Nanobody variants against an Aspergillus inhibitor I9 domain-containing protein

The nanobody covers a patch of strands and adjoining loops on an inhibitor I9 domain-containing protein from Aspergillus, and also reaches one helix. All structures and binding outcomes here are computed, and none has been measured.

Target sequence: MPKYILVIQYDGLDAYEQHGSNIEKITKDILAERRATDQTLFISTRSLPPTHTTSFFVPDALSLEQLKEEFPEGVIVDVHQEA

Starting nanobody: ELQLVESGGGLVQAGGSLTVSCAASGDVDRIILMGWSRQAPGKERELVAEINSDGDIDYADTVKGRFTISRDNAKNTLYLQMNSLKPEDTAMYYCAALSRDSRGLIRQHWGQGTQVTVSG

Here is the predicted structure of the unmutated complex.
């Protein structure tokens, strides 16, 4: 089963102020729809805005373009498969 | 490749003290932060403490004043000194790190965990 890491950033402080308190729930819900398992705790940088990371397994390959569409405006996402 | 190995967990009575350690090996120069999390039975894993490469430290409110995170850069070892332990501190304690690889991609790294049990 493929393993991915999702990297979440914000387009400026306004986006972080708007979405930061909910982003963990938003991410959990999006990944649950894809049947993700073993999602790790967010590990985040101490910068402002922070960068968040989480890893998980999914049954099917992920499309970055589809993931980007599901996150709110101002939230920047990247995903890459574990080597 | 970065590897993290925890040690030092055990049984301790309430009010006691314990230090857990995390030895990092491999690509240790690429670490951008390290930290401790914990997972109690039937609960979600939670952040306990973090330290970044600049030495900035953050603690969960539930452990502030009781726990101290530190890092020995010569030994590439992360420590968590736990004082005034309570039964609710009983959990598996996990070492974690973020690294940035040569392509600039961020990676999470987790140890296997070390059990801390606080009785009384």
């Amino acid at each position: 089963m493929p393993k991915y890491i999702l990297v979440i950033q914000y387009d400026g402080l306004d986006a972080y102020e708007q979405h930061g308190s909910n982003i963990e729930k938003i991410t959990k819900d999006i990944l649950a729809e894809r049947r993700a398992t073993d999602q790790t705790l967010f590990i985040s940088t101490r910068s402002l805005p922070p960068t968040h990371t989480t890893s998980f397994f999914v049954p099917d390959a992920l499309s970055l373009e589809q993931l980007k569409e599901e996150f709110p405006e101002g939230v920047i996402v990247d995903v890459h498969q574990e080597a | 490749e970065l590897q993290l190995v925890e040690s030092g967990g055990g049984l301790v009575q309430a009010g006691g003290s314990l230090t857990v350690s995390c030895a990092a090996s491999g690509d240790v120069d690429r670490i951008i932060l390290m930290g401790w999390s914990r997972q109690a039975p039937g609960k979600e894993r939670e952040l306990v403490a973090e330290i970044n490469s600049d030495g900035d430290i953050d603690y969960a409110d539930t452990v502030k004043g009781r726990f101290t995170i530190s890092r020995d850069n010569a030994k590439n070892t992360l420590y968590l000194q736990m004082n005034s332990l309570k039964p609710e501190d009983t959990a598996m304690y996990y070492c974690a790190a973020l690294s940035r690889d040569s392509r600039g991609l961020i990676r999470q790294h987790w140890g296997q965990g070390t059990q801390v049990t606080v009785s009384g």

Numbering runs sequentially along each chain and follows no antibody scheme. In the starting CDR3, L98 rests on target I43 and T53, L105 and I106 meet target H80, R107 pairs with target E82, and Q108 hydrogen-bonds to target T40, L41 and T53. D58 in CDR2 forms a salt bridge with target R46. From the framework, E44 pairs with target K28, and W110 lies against target T40, L41 and I43. Each mutant is made from the incumbent, the best design so far, and compared with it. All substitutions are in the nanobody.

Mutant 1. D58N in CDR2 with Q108L in CDR3 is predicted to weaken binding greatly, and the model cannot place the nanobody reliably. Asparagine lacks the charge that pairs with target R46, and a leucine side chain cannot hydrogen-bond to target T40, L41 or T53. Either loss could be responsible.

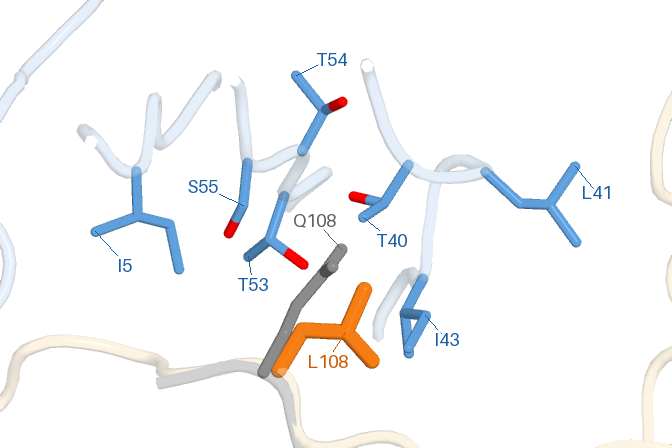
Q108L is overlaid on the incumbent's pose near target T40, L41, I43 and T53, with the old side chain gray, the new one orange and target residues blue. These views use one predicted model apiece and draw its polar contacts as dashes; the text goes by what most predictions agree on, which may be fewer bonds.

Mutant 2. L33T in CDR1 and L98N in CDR3 come out far behind in the prediction. L33 only grazes target I43, S44 and T45, whereas L98 sits against target I43 and T53. The mutant has no dependable pose. A polar amide in place of L98 is the likelier cause, although the two effects are not separated.

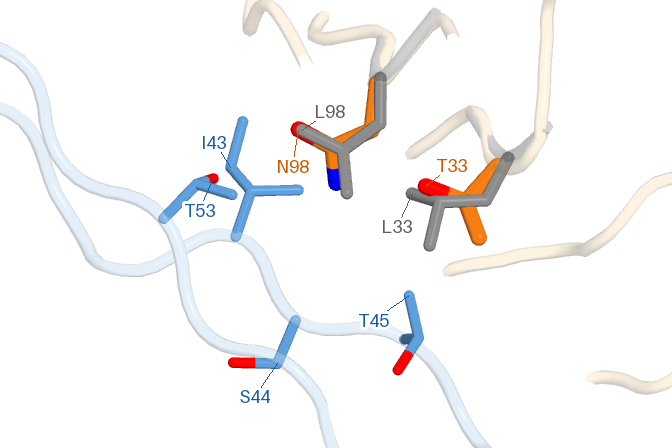
L98N and L33T are overlaid on the incumbent's pose beside target I43, S44, T45 and T53.

Mutant 3. With L98V alone, the modelled interaction gets much weaker and the binding mode becomes uncertain. Valine is hydrophobic too, but it is shorter and branches nearer the backbone, so it may fail to span target I43 and T53 as leucine does.

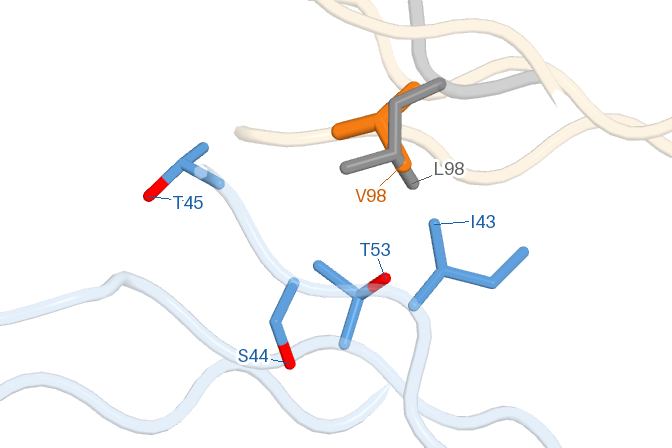
L98V is shown with target I43, S44, T45 and T53.

Mutant 4. L98F makes the nanobody far less likely to bind, by the model. No convincing arrangement replaces leucine's contact with target I43 and T53. Since a larger ring and a smaller valine both fare poorly, the site seems to select for shape as well as hydrophobicity.

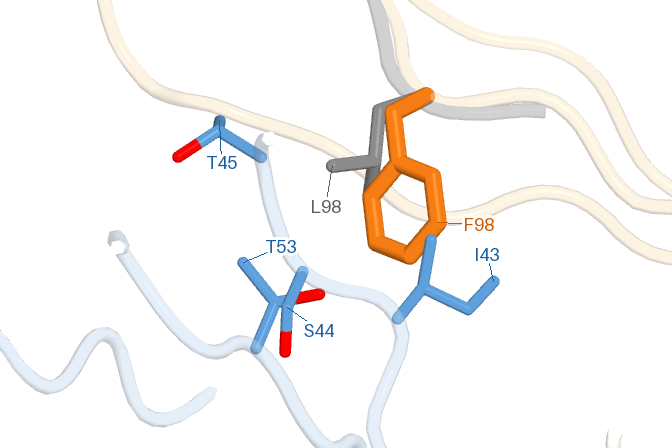
L98F is superimposed on the incumbent's pose near target I43 and T53.

Mutant 5. Combining I32Y in CDR1 with L98D is predicted to impair binding severely, leaving no trustworthy complex. I32 has no consistent target contact to lose. Aspartate at 98 would bring a charge against the nonpolar target I43, probably at a high cost in lost hydration, though the tyrosine may also contribute.

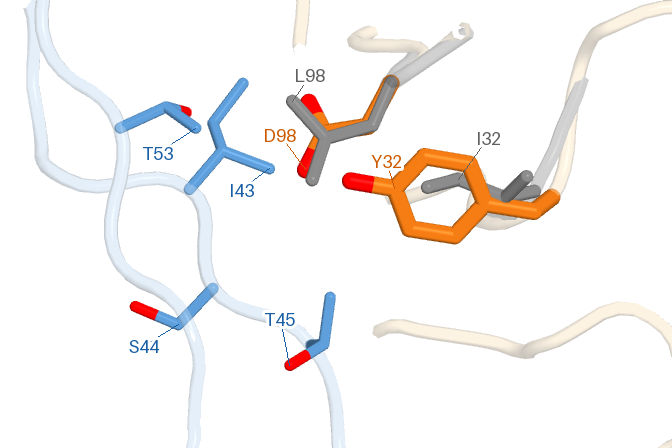
L98D and I32Y are laid onto the incumbent's pose, with target I43, S44, T45 and T53 drawn.

Mutant 6. N52D in CDR2 is predicted to strengthen binding. Asparagine only brushes target R46, while the similarly sized aspartate settles against it. A second negative charge alongside binder D58 plausibly suits this arginine, although no new salt bridge is seen. Binder I106 loses its backbone hydrogen bond to target H80, but the mutant still becomes the incumbent.

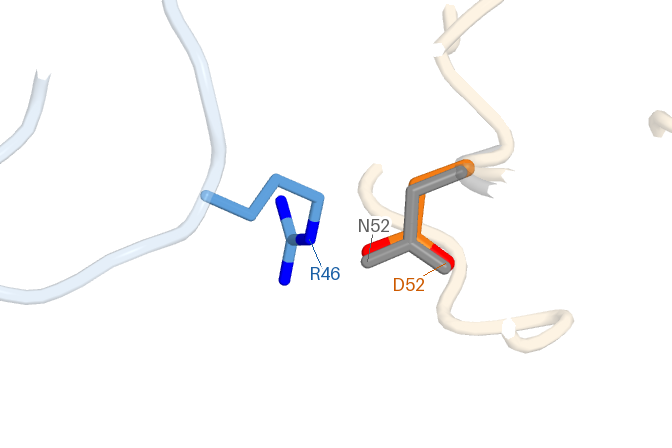
N52D is shown beside target R46.

Mutant 7. R107H in CDR3 falls far behind the new incumbent in the prediction. R107, paired with target E82 at the start, now only skims target I5, Q81 and E82, yet histidine leaves the model unsure where the nanobody sits. Such light contacts do not explain so large a drop.

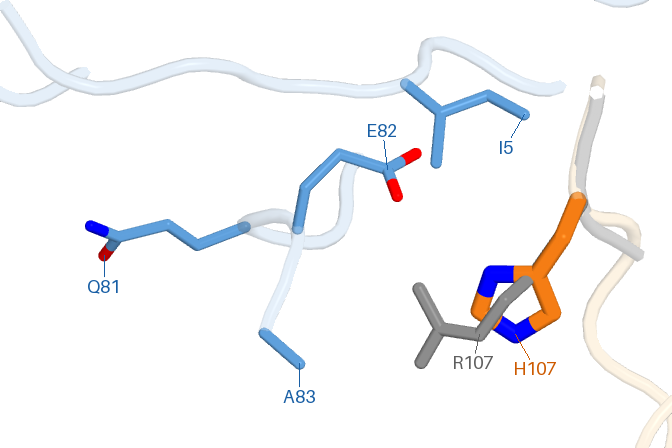
R107H is overlaid on the incumbent's pose near target I5, Q81 and E82.

Mutant 8. D52R together with R107Y makes the modelled interaction much weaker, and no reliable pose emerges. Arginine at 52 would set a positive charge beside target R46, so repulsion is a reasonable suspect. The tyrosine ring could also fit poorly near target I5 and E82.

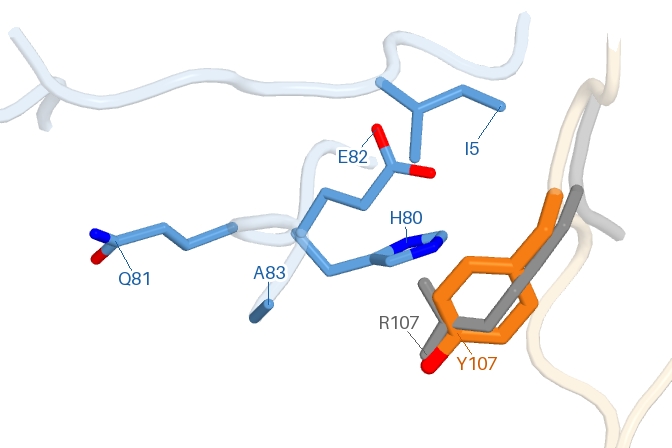
R107Y is shown with target I5, H80, Q81 and E82.

Mutant 9. D52I is predicted to weaken binding sharply. A branched hydrocarbon replaces the carboxylate lying against target R46, and the complex becomes poorly defined. Taken with the asparagine and arginine variants, this suggests that position 52 favors a small polar residue, preferably an acid.

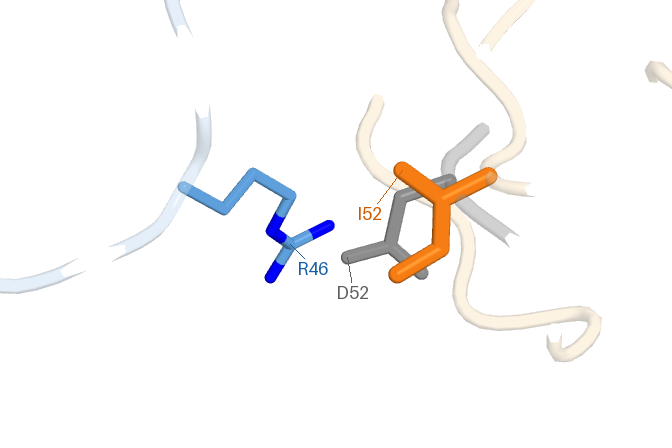
D52I is shown next to target R46.

Mutant 10. L105R and R107N, both in CDR3, come out ahead in the prediction. Arginine at 105 keeps leucine's contact with target H80. Where R107 was loosely engaged, asparagine lies against target I5 and hydrogen-bonds to target H80. The closer fit of a short amide may account for the gain, but neither substitution is tested alone. Both join N52D in the incumbent.

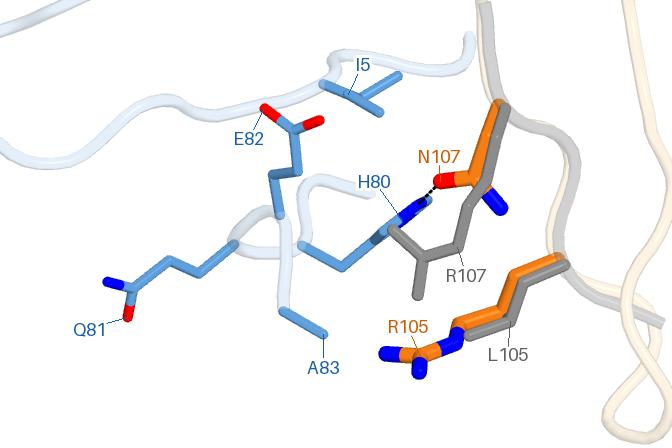
R107N and L105R are shown with target I5, H80, Q81 and E82.

Mutant 11. L98D on its own leaves the nanobody much less likely to bind, by the model. The incumbent's leucine contacts target I43, S44 and T53, while the aspartate version finds no secure placement. This supports the inference from mutant 5 that the patch tolerates a carboxylate poorly.

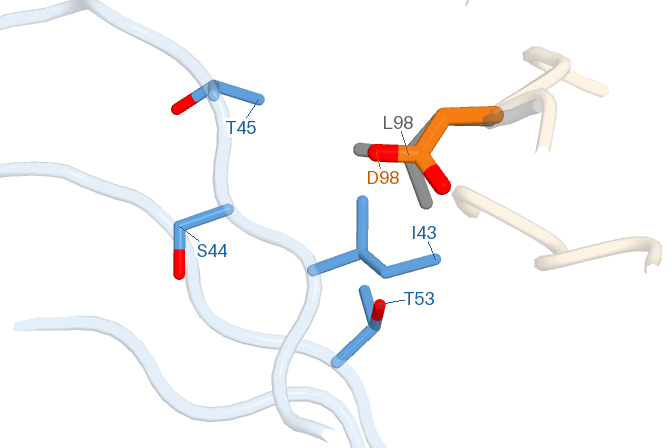
L98D is superimposed on the incumbent's pose beside target I43, S44 and T53.

Mutant 12. R105N with I106Y in CDR3 is predicted to improve binding. Position 105 again stays against target H80. Tyrosine keeps isoleucine's contacts with target T51 and T53, extends to target V7, and regains the backbone hydrogen bond to target H80, while binder L98 loses contact with target S44. The broad ring probably covers these strands more fully, though a contribution from N105 cannot be excluded. Both substitutions are carried forward.

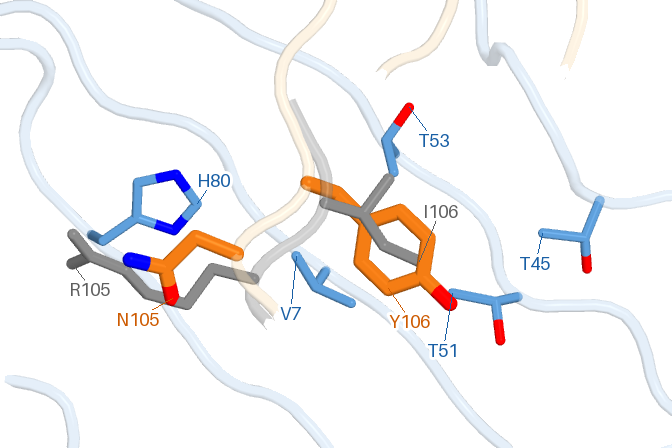
I106Y and R105N are shown with target V7, T51, T53 and H80.

Mutant 13. With N107L and Q108W, the modelled interaction gets far weaker and the pose is unresolved. N107 rests on target I5, and Q108 hydrogen-bonds to target T40 and T53 and to the backbone of target L41 and T53. Bulky tryptophan is unlikely to reproduce that network, although, as in mutant 1, a second substitution clouds the cause.

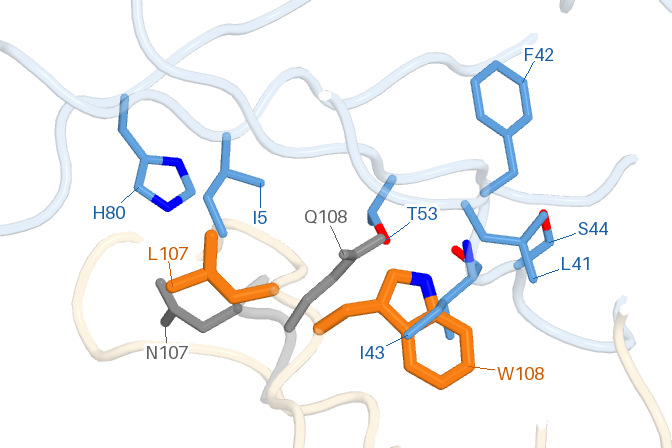
Q108W and N107L are laid onto the incumbent's pose near target I5, L41, I43 and T53.

Mutant 14. I57A in CDR2 plus L98F is predicted to impair binding heavily. I57 has only a glancing contact with target R46, whereas L98 still bears on target I43 and T53. The mutant cannot be positioned with confidence, and mutant 4 suggests that phenylalanine is enough to cause this.

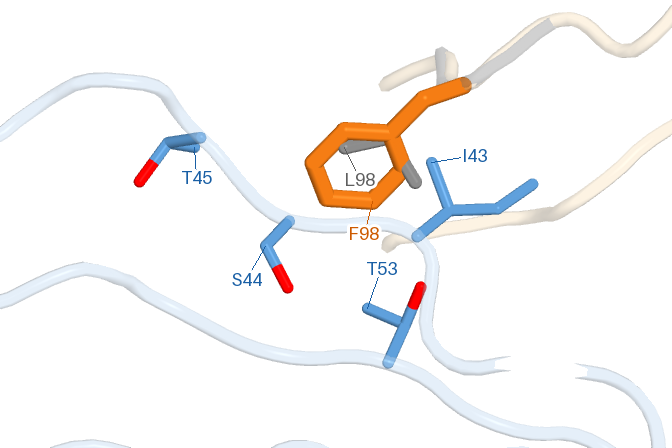
L98F is shown among target I43, S44, T45 and T53.

Mutant 15. L98F with I57 left intact also comes out far behind in the prediction, again without a credible pose. The preceding drop therefore does not require I57A. The substitutions accumulated since mutant 4 apparently do nothing to accommodate a ring against target I43 and T53.

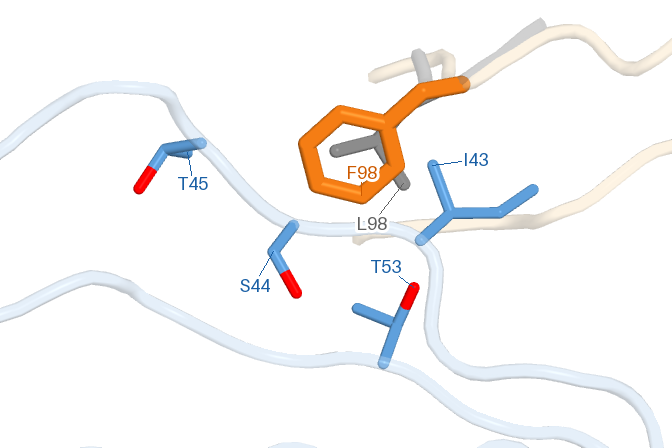
L98F is drawn beside target I43 and T53.

Mutant 16. A96R and L98G in CDR3 are predicted to weaken binding greatly, and the model settles on no clear complex. Glycine removes the side chain that covers target I43 and T53 and may loosen the loop. Arginine adds bulk and charge where alanine only just reaches target I43. Either could disrupt the patch.

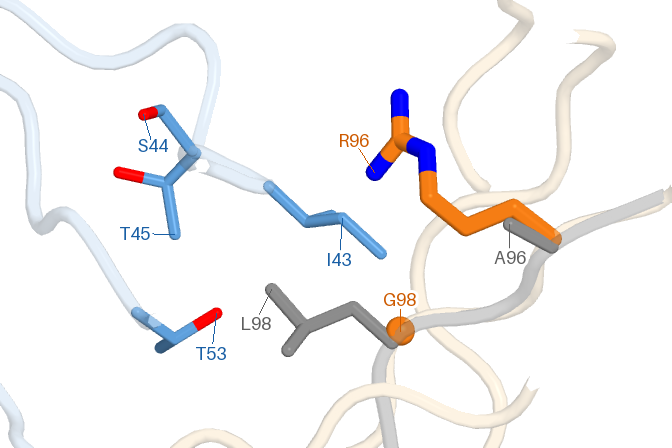
L98G and A96R are overlaid on the incumbent's pose near target I43, S44, T45 and T53.

Mutant 17. L98V with N107Q is much less likely to bind, by the model. Valine keeps target I43 but loses target T53, as expected of a shorter side chain. Glutamine only grazes target I5 and E82, whereas asparagine sat against I5. Binder L33 shifts from target R46 to I43, and binder Q108 gains contact with target I5, which apparently does not compensate.

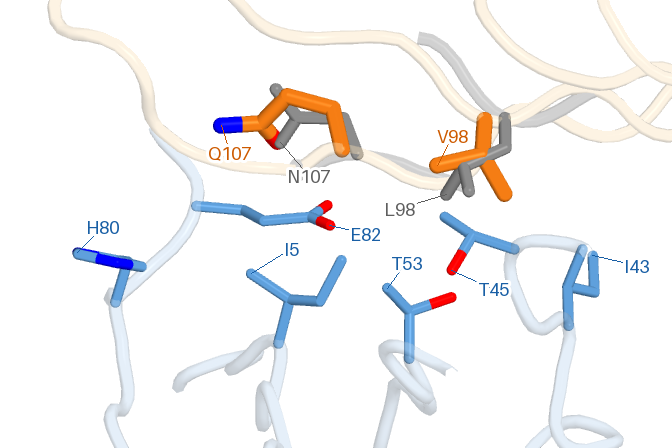
L98V and N107Q are shown with target I5, I43, T53 and E82.

The best design overall is mutant 12, which comes out far ahead of the start in the prediction. Relative to the start, it carries N52D, L105N, I106Y and R107N.

Final nanobody: ELQLVESGGGLVQAGGSLTVSCAASGDVDRIILMGWSRQAPGKERELVAEIDSDGDIDYADTVKGRFTISRDNAKNTLYLQMNSLKPEDTAMYYCAALSRDSRGNYNQHWGQGTQVTVSG

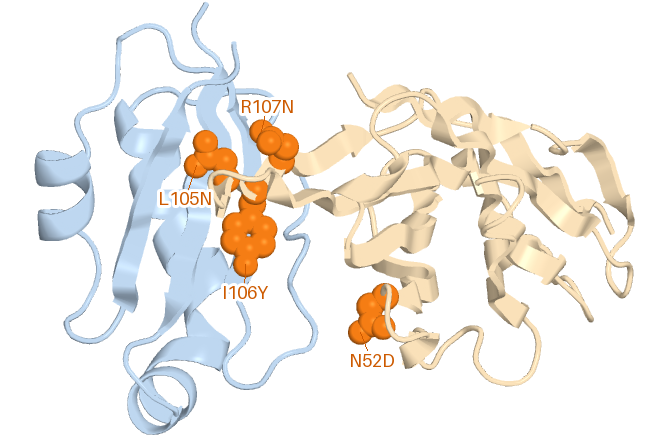
The whole final complex shows the target in pale blue and the nanobody in pale orange, with side chains that differ from the start as orange spheres.

The predictions favor a binder whose CDR3 fits closely over target I43 and T53. Leucine is preferred at binder position 98, where valine, phenylalanine and aspartate each cause a large predicted loss alone. Binder Q108 supplies a hydrogen-bond network and is worth keeping, although it is only ever replaced alongside another residue. Framework W110, on the target loop around L41, and framework E44, paired with target K28, remain in contact but are untested.

Around target R46, the model favors acidic side chains at binder positions 52 and 58, with the direct evidence at 52. Along the strands, it favors tyrosine at binder 106, over target V7, T51 and T53, and a short amide at binder 107, against target I5, though both come from paired substitutions. Binder position 105 looks more permissive, since leucine, arginine and asparagine all reach target H80. The predictions argue against changing size or polarity at 98, placing a hydrophobic or positive residue at 52, using histidine at 107, and giving up the amide at 108.